# Substitutions in a nanobody directed at an HTH psq-type domain-containing protein

The target was an HTH psq-type domain-containing protein from an unclassified Rathayibacter.

Target sequence: MRLSDEQKTKLAAEYAAGGNIRQLAMSWGVSREAVRSALKQQHVPVRQVVLTENQLEDAASMKTRGWSLNQLGALYGVDPKTMKARLLARAQGSE

Starting nanobody, numbered sequentially along the chain: DVQLVESGGGLVQPGGSLRLSCAASESISSIPKMAWYRQGPGEQRELVAVILSVGLAFYADSVKGRFTISRDNAKNMVYLLMSNLRPEDTAVYYCNRDRDGPWGQGTQVTVSS

Predicted starting complex, target first:
Amino acid sequence: MRLSDEQKTKLAAEYAAGGNIRQLAMSWGVSREAVRSALKQQHVPVRQVVLTENQLEDAASMKTRGWSLNQLGALYGVDPKTMKARLLARAQGSE
Amino acid sequence: DVQLVESGGGLVQPGGSLRLSCAASESISSIPKMAWYRQGPGEQRELVAVILSVGLAFYADSVKGRFTISRDNAKNMVYLLMSNLRPEDTAVYYCNRDRDGPWGQGTQVTVSS
Repeated sequence: MRLSDEQKTKLAAEYAAGGNIRQLAMSWGVSREAVRSALKQQHVPVRQVVLTENQLEDAASMKTRGWSLNQLGALYGVDPKTMKARLLARAQGSE
Repeated sequence: DVQLVESGGGLVQPGGSLRLSCAASESISSIPKMAWYRQGPGEQRELVAVILSVGLAFYADSVKGRFTISRDNAKNMVYLLMSNLRPEDTAVYYCNRDRDGPWGQGTQVTVSS
């Protein structure tokens, strides 16, 4: 799906309101690359995603209750491999 | 900090419906996620549903298809529409933005015949 200039403006506004690239791709039904391209065309810099210790604790609890890495990735704006690595590192360091 | 007040709980029969409300003392439009948790008798508090600022919602498997979370940023409200309720849904329900945020009193939902 190709986004119009008006749609790109709305997408950028949702990003500014706290939406992450994965969420916007899901919400708009487009690829993550299309989201990044729209943000670039709107001159919006992509934020660095930082997971706090509280967010990691919540994610770990959710994982044990059956929430998938894909769901956690969408919630926190990281890819599932990154989420898995962060949860593994937390579990090894919590000792 | 944002104050959150839960309401809408009650006693219902199995198969019944309830709508829970969460009133926020401040604007929620810039809060990336809002969530409902529940704590049953003798159980730990568990995450039930999450609503993101972009309108996406995620659900625990045990409630998927029966519960709907929504938010109304203009009214600073978060809702949980519960349908086809079961006895195992009996719990005190809490809304919150963060696990470490202050917890309200919650609202009791009791499902029994």

Every structure and outcome reported here reflects a model's prediction of the interface rather than a laboratory measurement.

## 1. Leucine 56 to valine and arginine 99 to leucine

The first nanobody mutant, combining leucine 56 to valine in CDR2 with arginine 99 to leucine in CDR3, was predicted to diminish binding. Leu56 had rested on target Met26, and Arg99 had formed salt bridges with target Glu57 and Asp58. The mutant could not be placed reliably. Either the lost charge or the shorter side chain at 56 may have been responsible, and the starting sequence remained the working design.

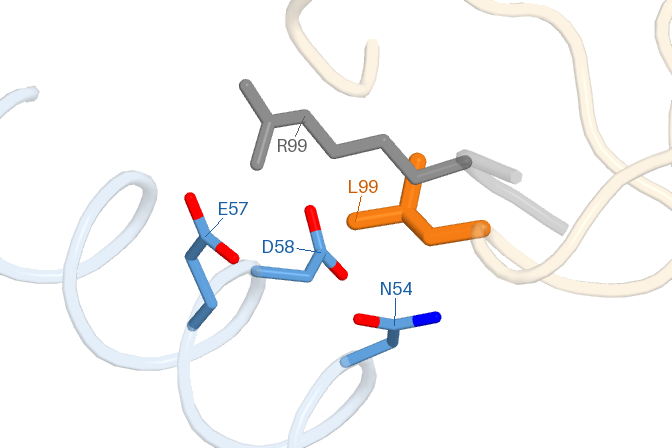
Arginine 99 (gray, old) to leucine (orange, new), with target Asn54, Glu57 and Asp58 in blue. Each close-up shows one of several predicted models, with close polar atoms joined by dashes; the text follows the consensus of the predictions, so the two can differ.

## 2. Proline 32 to histidine

Changing proline 32 to histidine in CDR1 was predicted to boost binding. Proline had made no lasting contact, whereas histidine lay against the target's Gly18–Gly19 loop and hydrogen-bonded to its Gln23. Glycines leave the backbone accessible, which plausibly suited a flat, polar ring. His32 entered the working design.

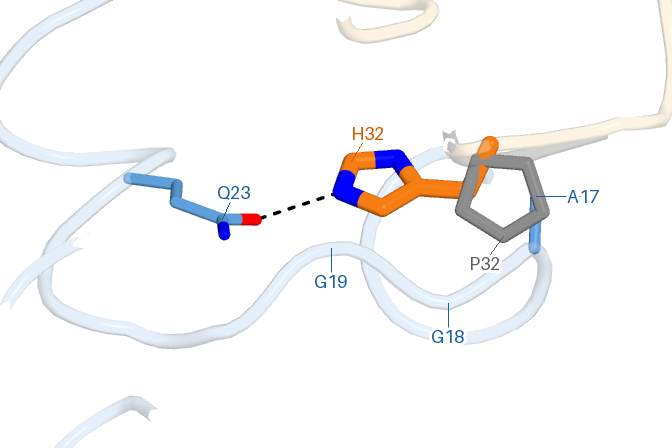
Proline 32 to histidine beside target Ala17, Gly18, Gly19 and Gln23, with the old binder overlaid on the new pose.

## 3. Leucine 56 to isoleucine

Leucine 56 to isoleucine made the nanobody less likely to bind, by the model. Leucine had touched Gln23, Met26 and Ser27 along a target helix, but isoleucine reached only the latter two. The backbone hydrogen bond from binder Val54 to target Ser27 also disappeared. Branching closer to the backbone may have fitted this helix less well, and leucine was retained.

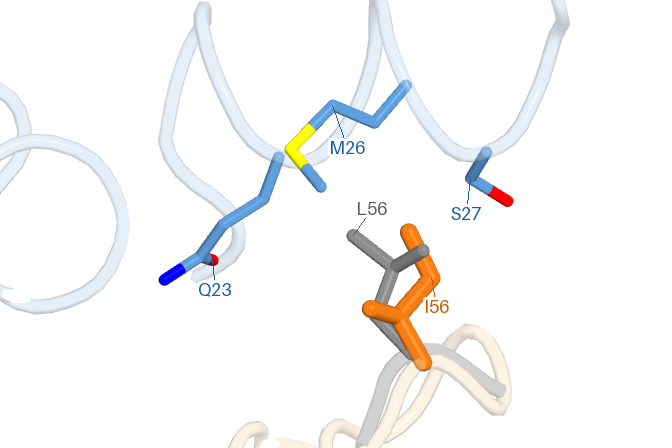
Leucine 56 to isoleucine, with target Gln23, Met26 and Ser27.

## 4. Valine 54 to asparagine

Predicted binding fell sharply with valine 54 to asparagine in CDR2. Valine had contacted target Glu14 and Ser27, bonding to the latter through its backbone, while the mutant had no dependable pose. A polar amide was perhaps a poor replacement for compact nonpolar packing, and valine stayed.

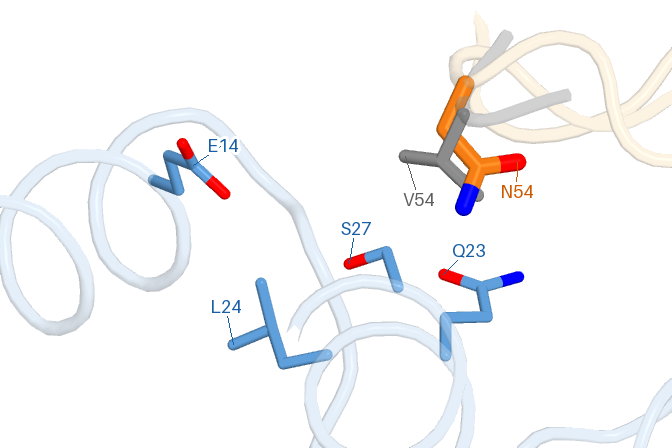
Valine 54 to asparagine, with target Glu14, Gln23, Leu24 and Ser27.

## 5. Leucine 56 to threonine

The leucine 56 to threonine mutant was far less likely to bind, by the model, and was discarded. No reliable complex emerged. Shorter and more polar, threonine probably could not reproduce leucine's coverage of target Gln23, Met26 and Ser27.

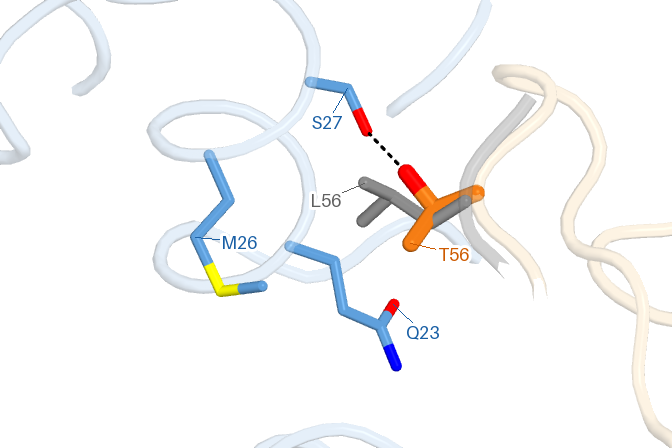
Leucine 56 to threonine, with target Gln23, Met26 and Ser27.

## 6. Leucine 52 to glutamate

In CDR2, leucine 52 to glutamate was predicted to diminish binding greatly and was not kept. Leucine had leaned on target Gln23. Glutamate may have held its carboxylate at an unsuitable distance in these surroundings, although the mutant's placement was too uncertain to show this.

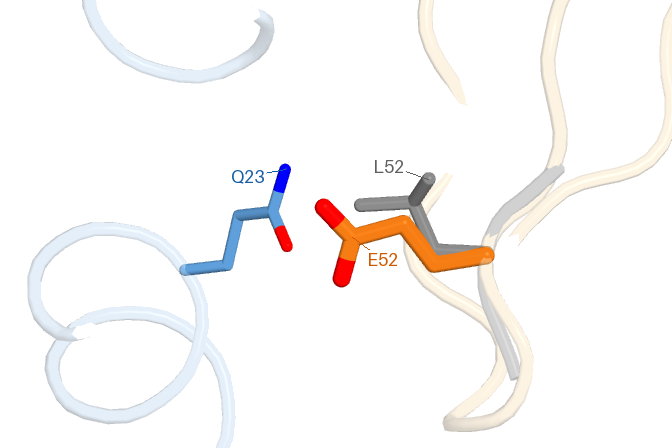
Leucine 52 to glutamate near target Gln23, with the mutant overlaid on the earlier pose.

## 7. Phenylalanine 58 to tyrosine

The model judged binding far less likely after phenylalanine 58 to tyrosine in CDR2. The phenyl ring had bridged two parts of the target, meeting Met26 from one and Trp67, Gln71, Ala74 and Leu75 from the other. With tyrosine, no convincing pose was found, suggesting that this largely nonpolar site could not accommodate an added hydroxyl. Phe58 was retained.

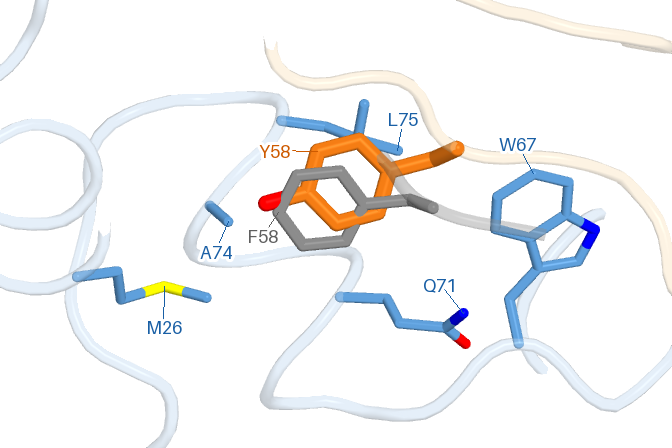
Phenylalanine 58 to tyrosine, with target Met26, Trp67, Gln71, Ala74 and Leu75.

## 8. Leucine 56 to methionine and phenylalanine 58 to valine

Pairing leucine 56 to methionine with phenylalanine 58 to valine was predicted to diminish binding severely. Both original residues had contacted target Met26, and the mutant lacked a trustworthy pose. Valine probably left much of the ring's space empty, but its effect could not be separated from methionine's. Neither was kept.

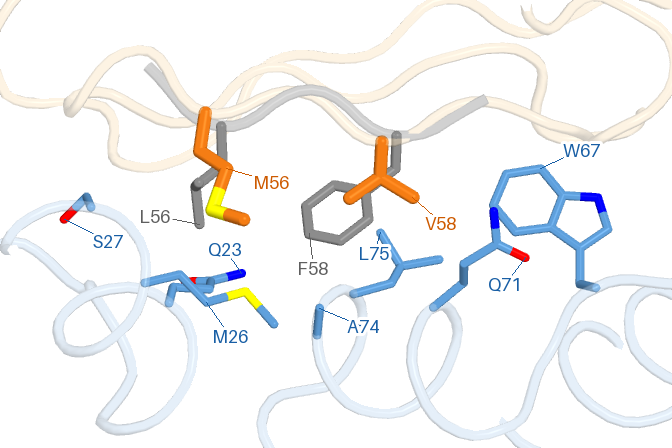
Phenylalanine 58 to valine and leucine 56 to methionine, with target Gln23, Met26, Ser27, Trp67, Gln71, Ala74 and Leu75.

## 9. Methionine 34 to leucine and tyrosine 59 to phenylalanine

Together, methionine 34 to leucine in CDR1 and tyrosine 59 to phenylalanine in CDR2 made binding more likely, by the model. Position 34 had no persistent target contact before or after, and position 59 kept its backbone hydrogen bond to target Gln71. The contacts therefore did not explain the gain. Both substitutions joined the working design.

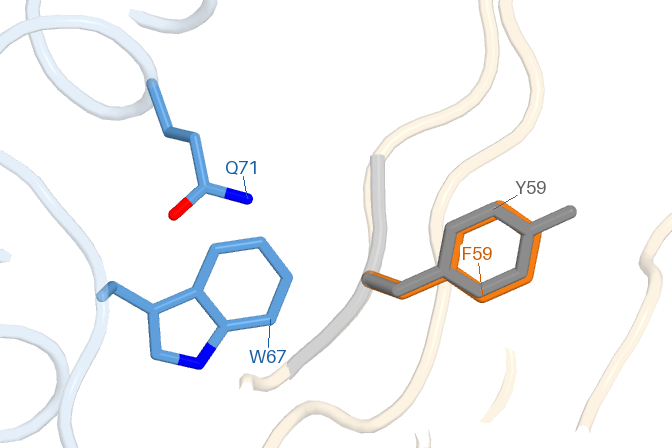
Tyrosine 59 to phenylalanine, with target Trp67 and Gln71.

## 10. Substitutions at 32, 50, 56 and 59

This mutant combined histidine 32 to tyrosine, valine 50 to phenylalanine, leucine 56 to phenylalanine and phenylalanine 59 to tyrosine, and predicted binding dropped steeply. The pose shifted. Tyr32 gave up the hydrogen bond to target Gln23 and bonded to the target backbone at Ala17, Ala74 and Gly77. Phe50 in CDR2 reached target Trp67 and Ala74 as well as Leu75, while Phe56 lost target Met26.

The salt bridge from framework Glu46 to target Arg65 vanished, as did the backbone bonds from binder positions 54 and 59. The larger rings may have made their new contacts by displacing the nanobody from established ones. None was carried forward.

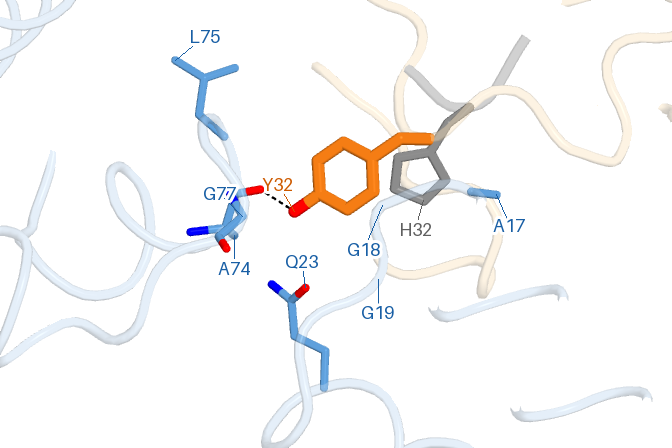
Histidine 32 to tyrosine, with target Ala17, Gly18, Gly19, Gln23, Ala74, Leu75 and Gly77.

## 11. Lysine 33 to asparagine

Lysine 33 to asparagine in CDR1 left the nanobody much less likely to bind, by the model. Neither residue touched the target consistently, yet binder Val54 lost its backbone bond to target Ser27, and binder Leu56 lost target Gln23. The effect in this background was presumably indirect, and the working design was unchanged.

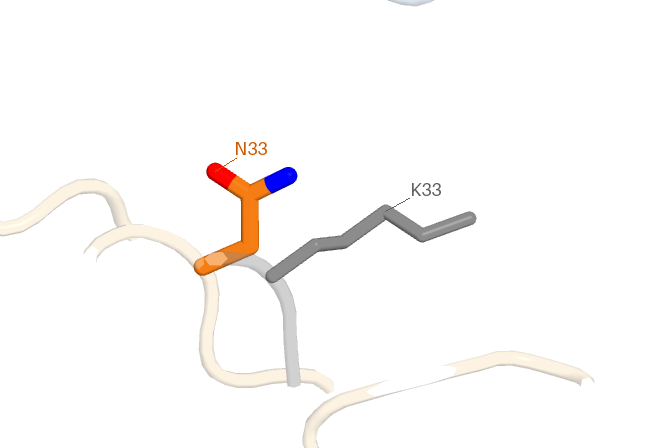
Lysine 33 to asparagine, with no target residue near enough to be drawn.

## 12. Substitutions at 32, 33, 59 and 100

Histidine 32 to asparagine, lysine 33 to asparagine, phenylalanine 59 to tyrosine and aspartate 100 to tyrosine were jointly predicted to diminish binding. Asn32 hydrogen-bonded to target Gly18 and Gln23 but no longer covered Gly19, and Asn33 only grazed the target. Tyr59 kept the backbone bond to target Gln71, while Tyr100 in CDR3 gained a bond to the backbone of target Asn54. Binder Leu56, however, lost target Gln23 and Ser27. The new polar contacts apparently did not offset the lost packing, and the mutant was set aside.

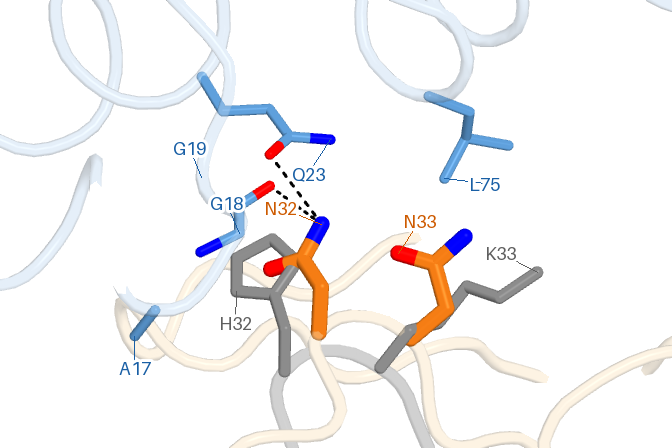
Histidine 32 to asparagine and lysine 33 to asparagine, with target Ala17, Gly18, Gly19, Gln23 and Leu75.

## 13. Substitutions at 30, 33, 53 and 98

Serine 30 to glutamate, lysine 33 to asparagine, serine 53 to glycine and aspartate 98 to phenylalanine were jointly predicted to boost binding. In CDR3, Phe98 settled on target Leu75 and Tyr76, a hydrophobic surface that aspartate had not engaged. Asn33 now hydrogen-bonded to target Gln23. Glu30 in CDR1 only brushed target Ala17, and Gly53 in CDR2 made no stable contact, like the serines before them.

Binder His32 gained contact with target Glu14 and Ala17, including a backbone-to-backbone bond with the latter. Meanwhile, binder Leu47 lost target Met62, and binder Val54 lost target Glu14 and its bond to Ser27. No single substitution could be credited, but the effect of Asn33 seemed to depend on its context. All four entered the working design.

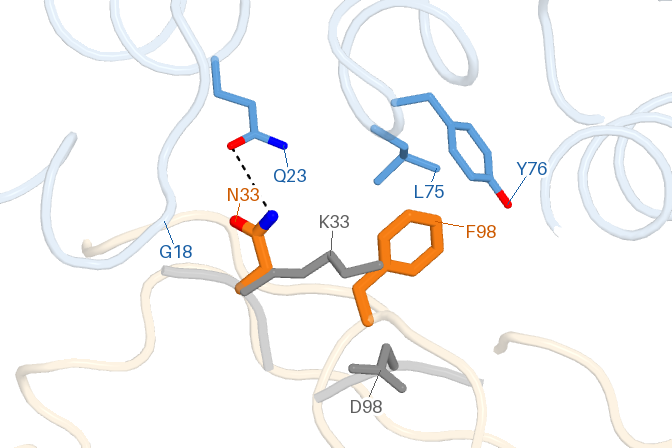
Aspartate 98 to phenylalanine and lysine 33 to asparagine near target Gly18, Gln23, Leu75 and Tyr76, with the old binder overlaid on the new pose.

## 14. Serine 29 to proline

With serine 29 to proline in CDR1, binding became far less likely, by the model. Serine had only skimmed target Ala17, and proline made no steady contact. Binder His32 lost its hold on target Glu14 and Ala17, although binder Leu47 and Phe98 gained target Met62. Proline's constrained backbone may have reshaped the loop presenting His32. Serine stayed.

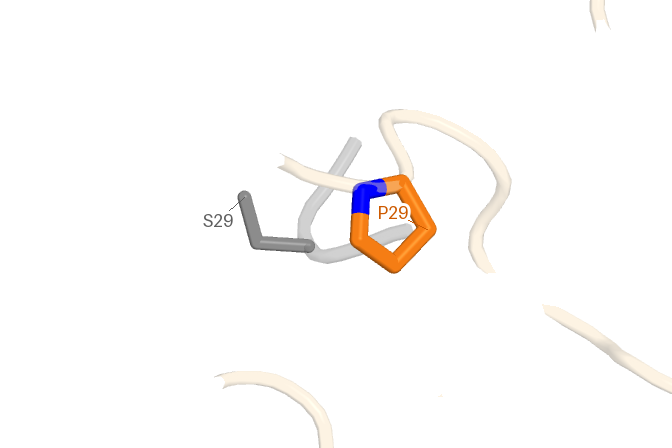
Serine 29 to proline, with the old binder overlaid on the new pose and no target residue near enough to be drawn.

## 15. Isoleucine 31 to methionine and phenylalanine 59 to tyrosine

Isoleucine 31 to methionine in CDR1, alongside phenylalanine 59 to tyrosine, was predicted to diminish binding greatly. Isoleucine had scarcely reached target Ala17, whereas methionine spread across target Glu14, Ala17, Gly18 and Gly19. Position 59 remained marginal. Binder His32 again lost target Glu14 and Ala17, suggesting competition with Met31, though the two substitutions were not tested separately. Both were dropped.

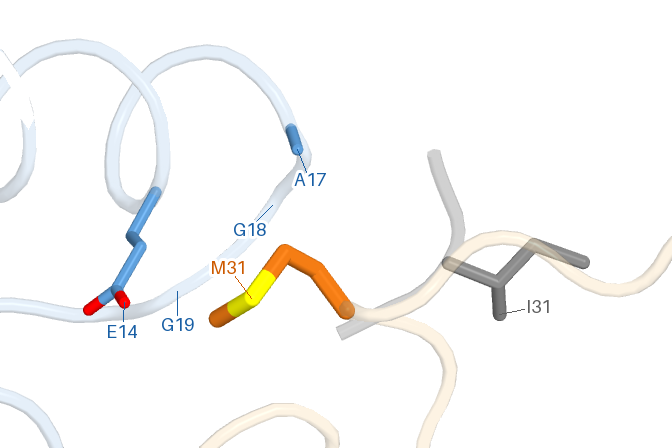
Isoleucine 31 to methionine, with target Glu14, Ala17, Gly18 and Gly19.

## 16. Leucine 52 to aspartate

Leucine 52 to aspartate made the nanobody more likely to bind, by the model. Packing against target Gln23 and Leu75 gave way to hydrogen bonds with target Gln23 and Ser27. Binder His32 switched its hydrogen bond from target Gln23 to Glu14, and binder Leu47 and Val54 gained target Met62 and Trp28, respectively, while binder Phe58 lost target Met26.

The short carboxylate plausibly matched the helix's polar side chains. Glutamate had been tried in a different background, so length alone may not explain the contrast. Asp52 was adopted.

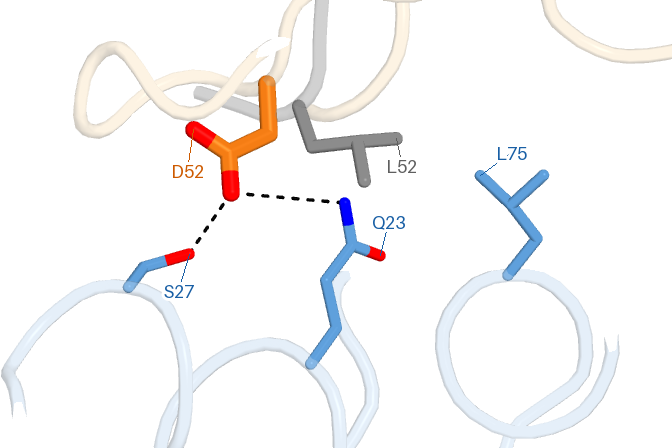
Leucine 52 to aspartate, with target Gln23, Ser27 and Leu75.

## 17. Valine 50 to glycine

Valine 50 to glycine brought a large fall in predicted binding. Valine had sat against target Leu75, and the mutant could not be positioned with confidence. Removing the side chain probably left a hydrophobic gap and may have loosened CDR2. Valine was retained.

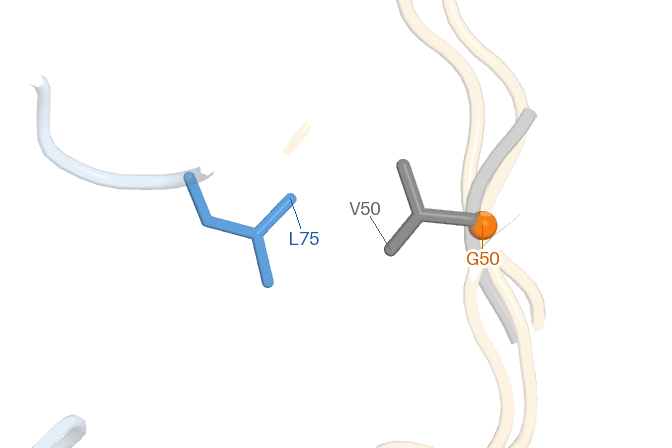
Valine 50 to glycine near target Leu75, with the mutant overlaid on the earlier pose.

## The final design and the target's preferences

Mutant 16 was the best design overall and was far more likely to bind than the start, by the model. It carried Glu30, His32, Asn33, Leu34, Asp52, Gly53, Phe59 and Phe98.

Final sequence: DVQLVESGGGLVQPGGSLRLSCAASESISEIHNLAWYRQGPGEQRELVAVIDGVGLAFFADSVKGRFTISRDNAKNMVYLLMSNLRPEDTAVYYCNRFRDGPWGQGTQVTVSS

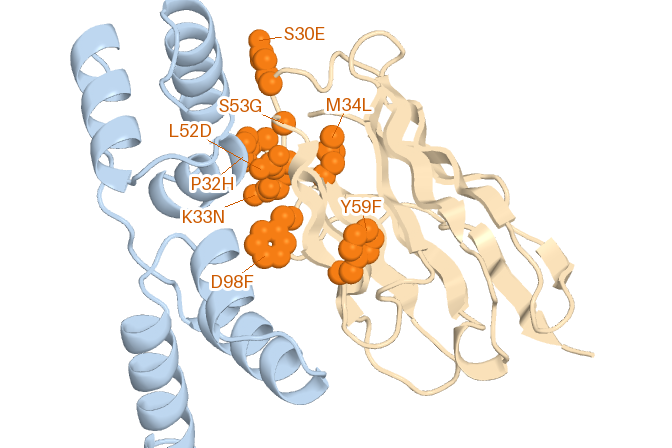
The final complex, with the target pale blue, the binder pale orange and side chains differing from the start as orange spheres.

The predictions favored nonpolar coverage of the target's Met62, Trp67, Ala74, Leu75 and Tyr76. The binder supplied this through phenylalanines at 58 and 98, valine at 50, and framework Leu47 and Ala60, with its acidic Glu46 paired with target Arg65. The target stretch from Glu14 to Trp28 favored mixed chemistry from the binder: histidine at 32 against the glycine loop, short hydrogen-bonding side chains at 33 and 52, valine at 54 and leucine at 56. Asn33 and Phe98 were supported only as part of a group.

The predictions disfavored a hydroxyl on the ring at 58, isoleucine or threonine at 56, asparagine at 54, glycine at 50 and, where tested, glutamate at 52. They also disfavored CDR1 changes that drew His32 away from target Glu14 and Ala17. Added contacts did not by themselves improve predicted binding, as the mutant with several enlarged side chains and a shifted pose showed.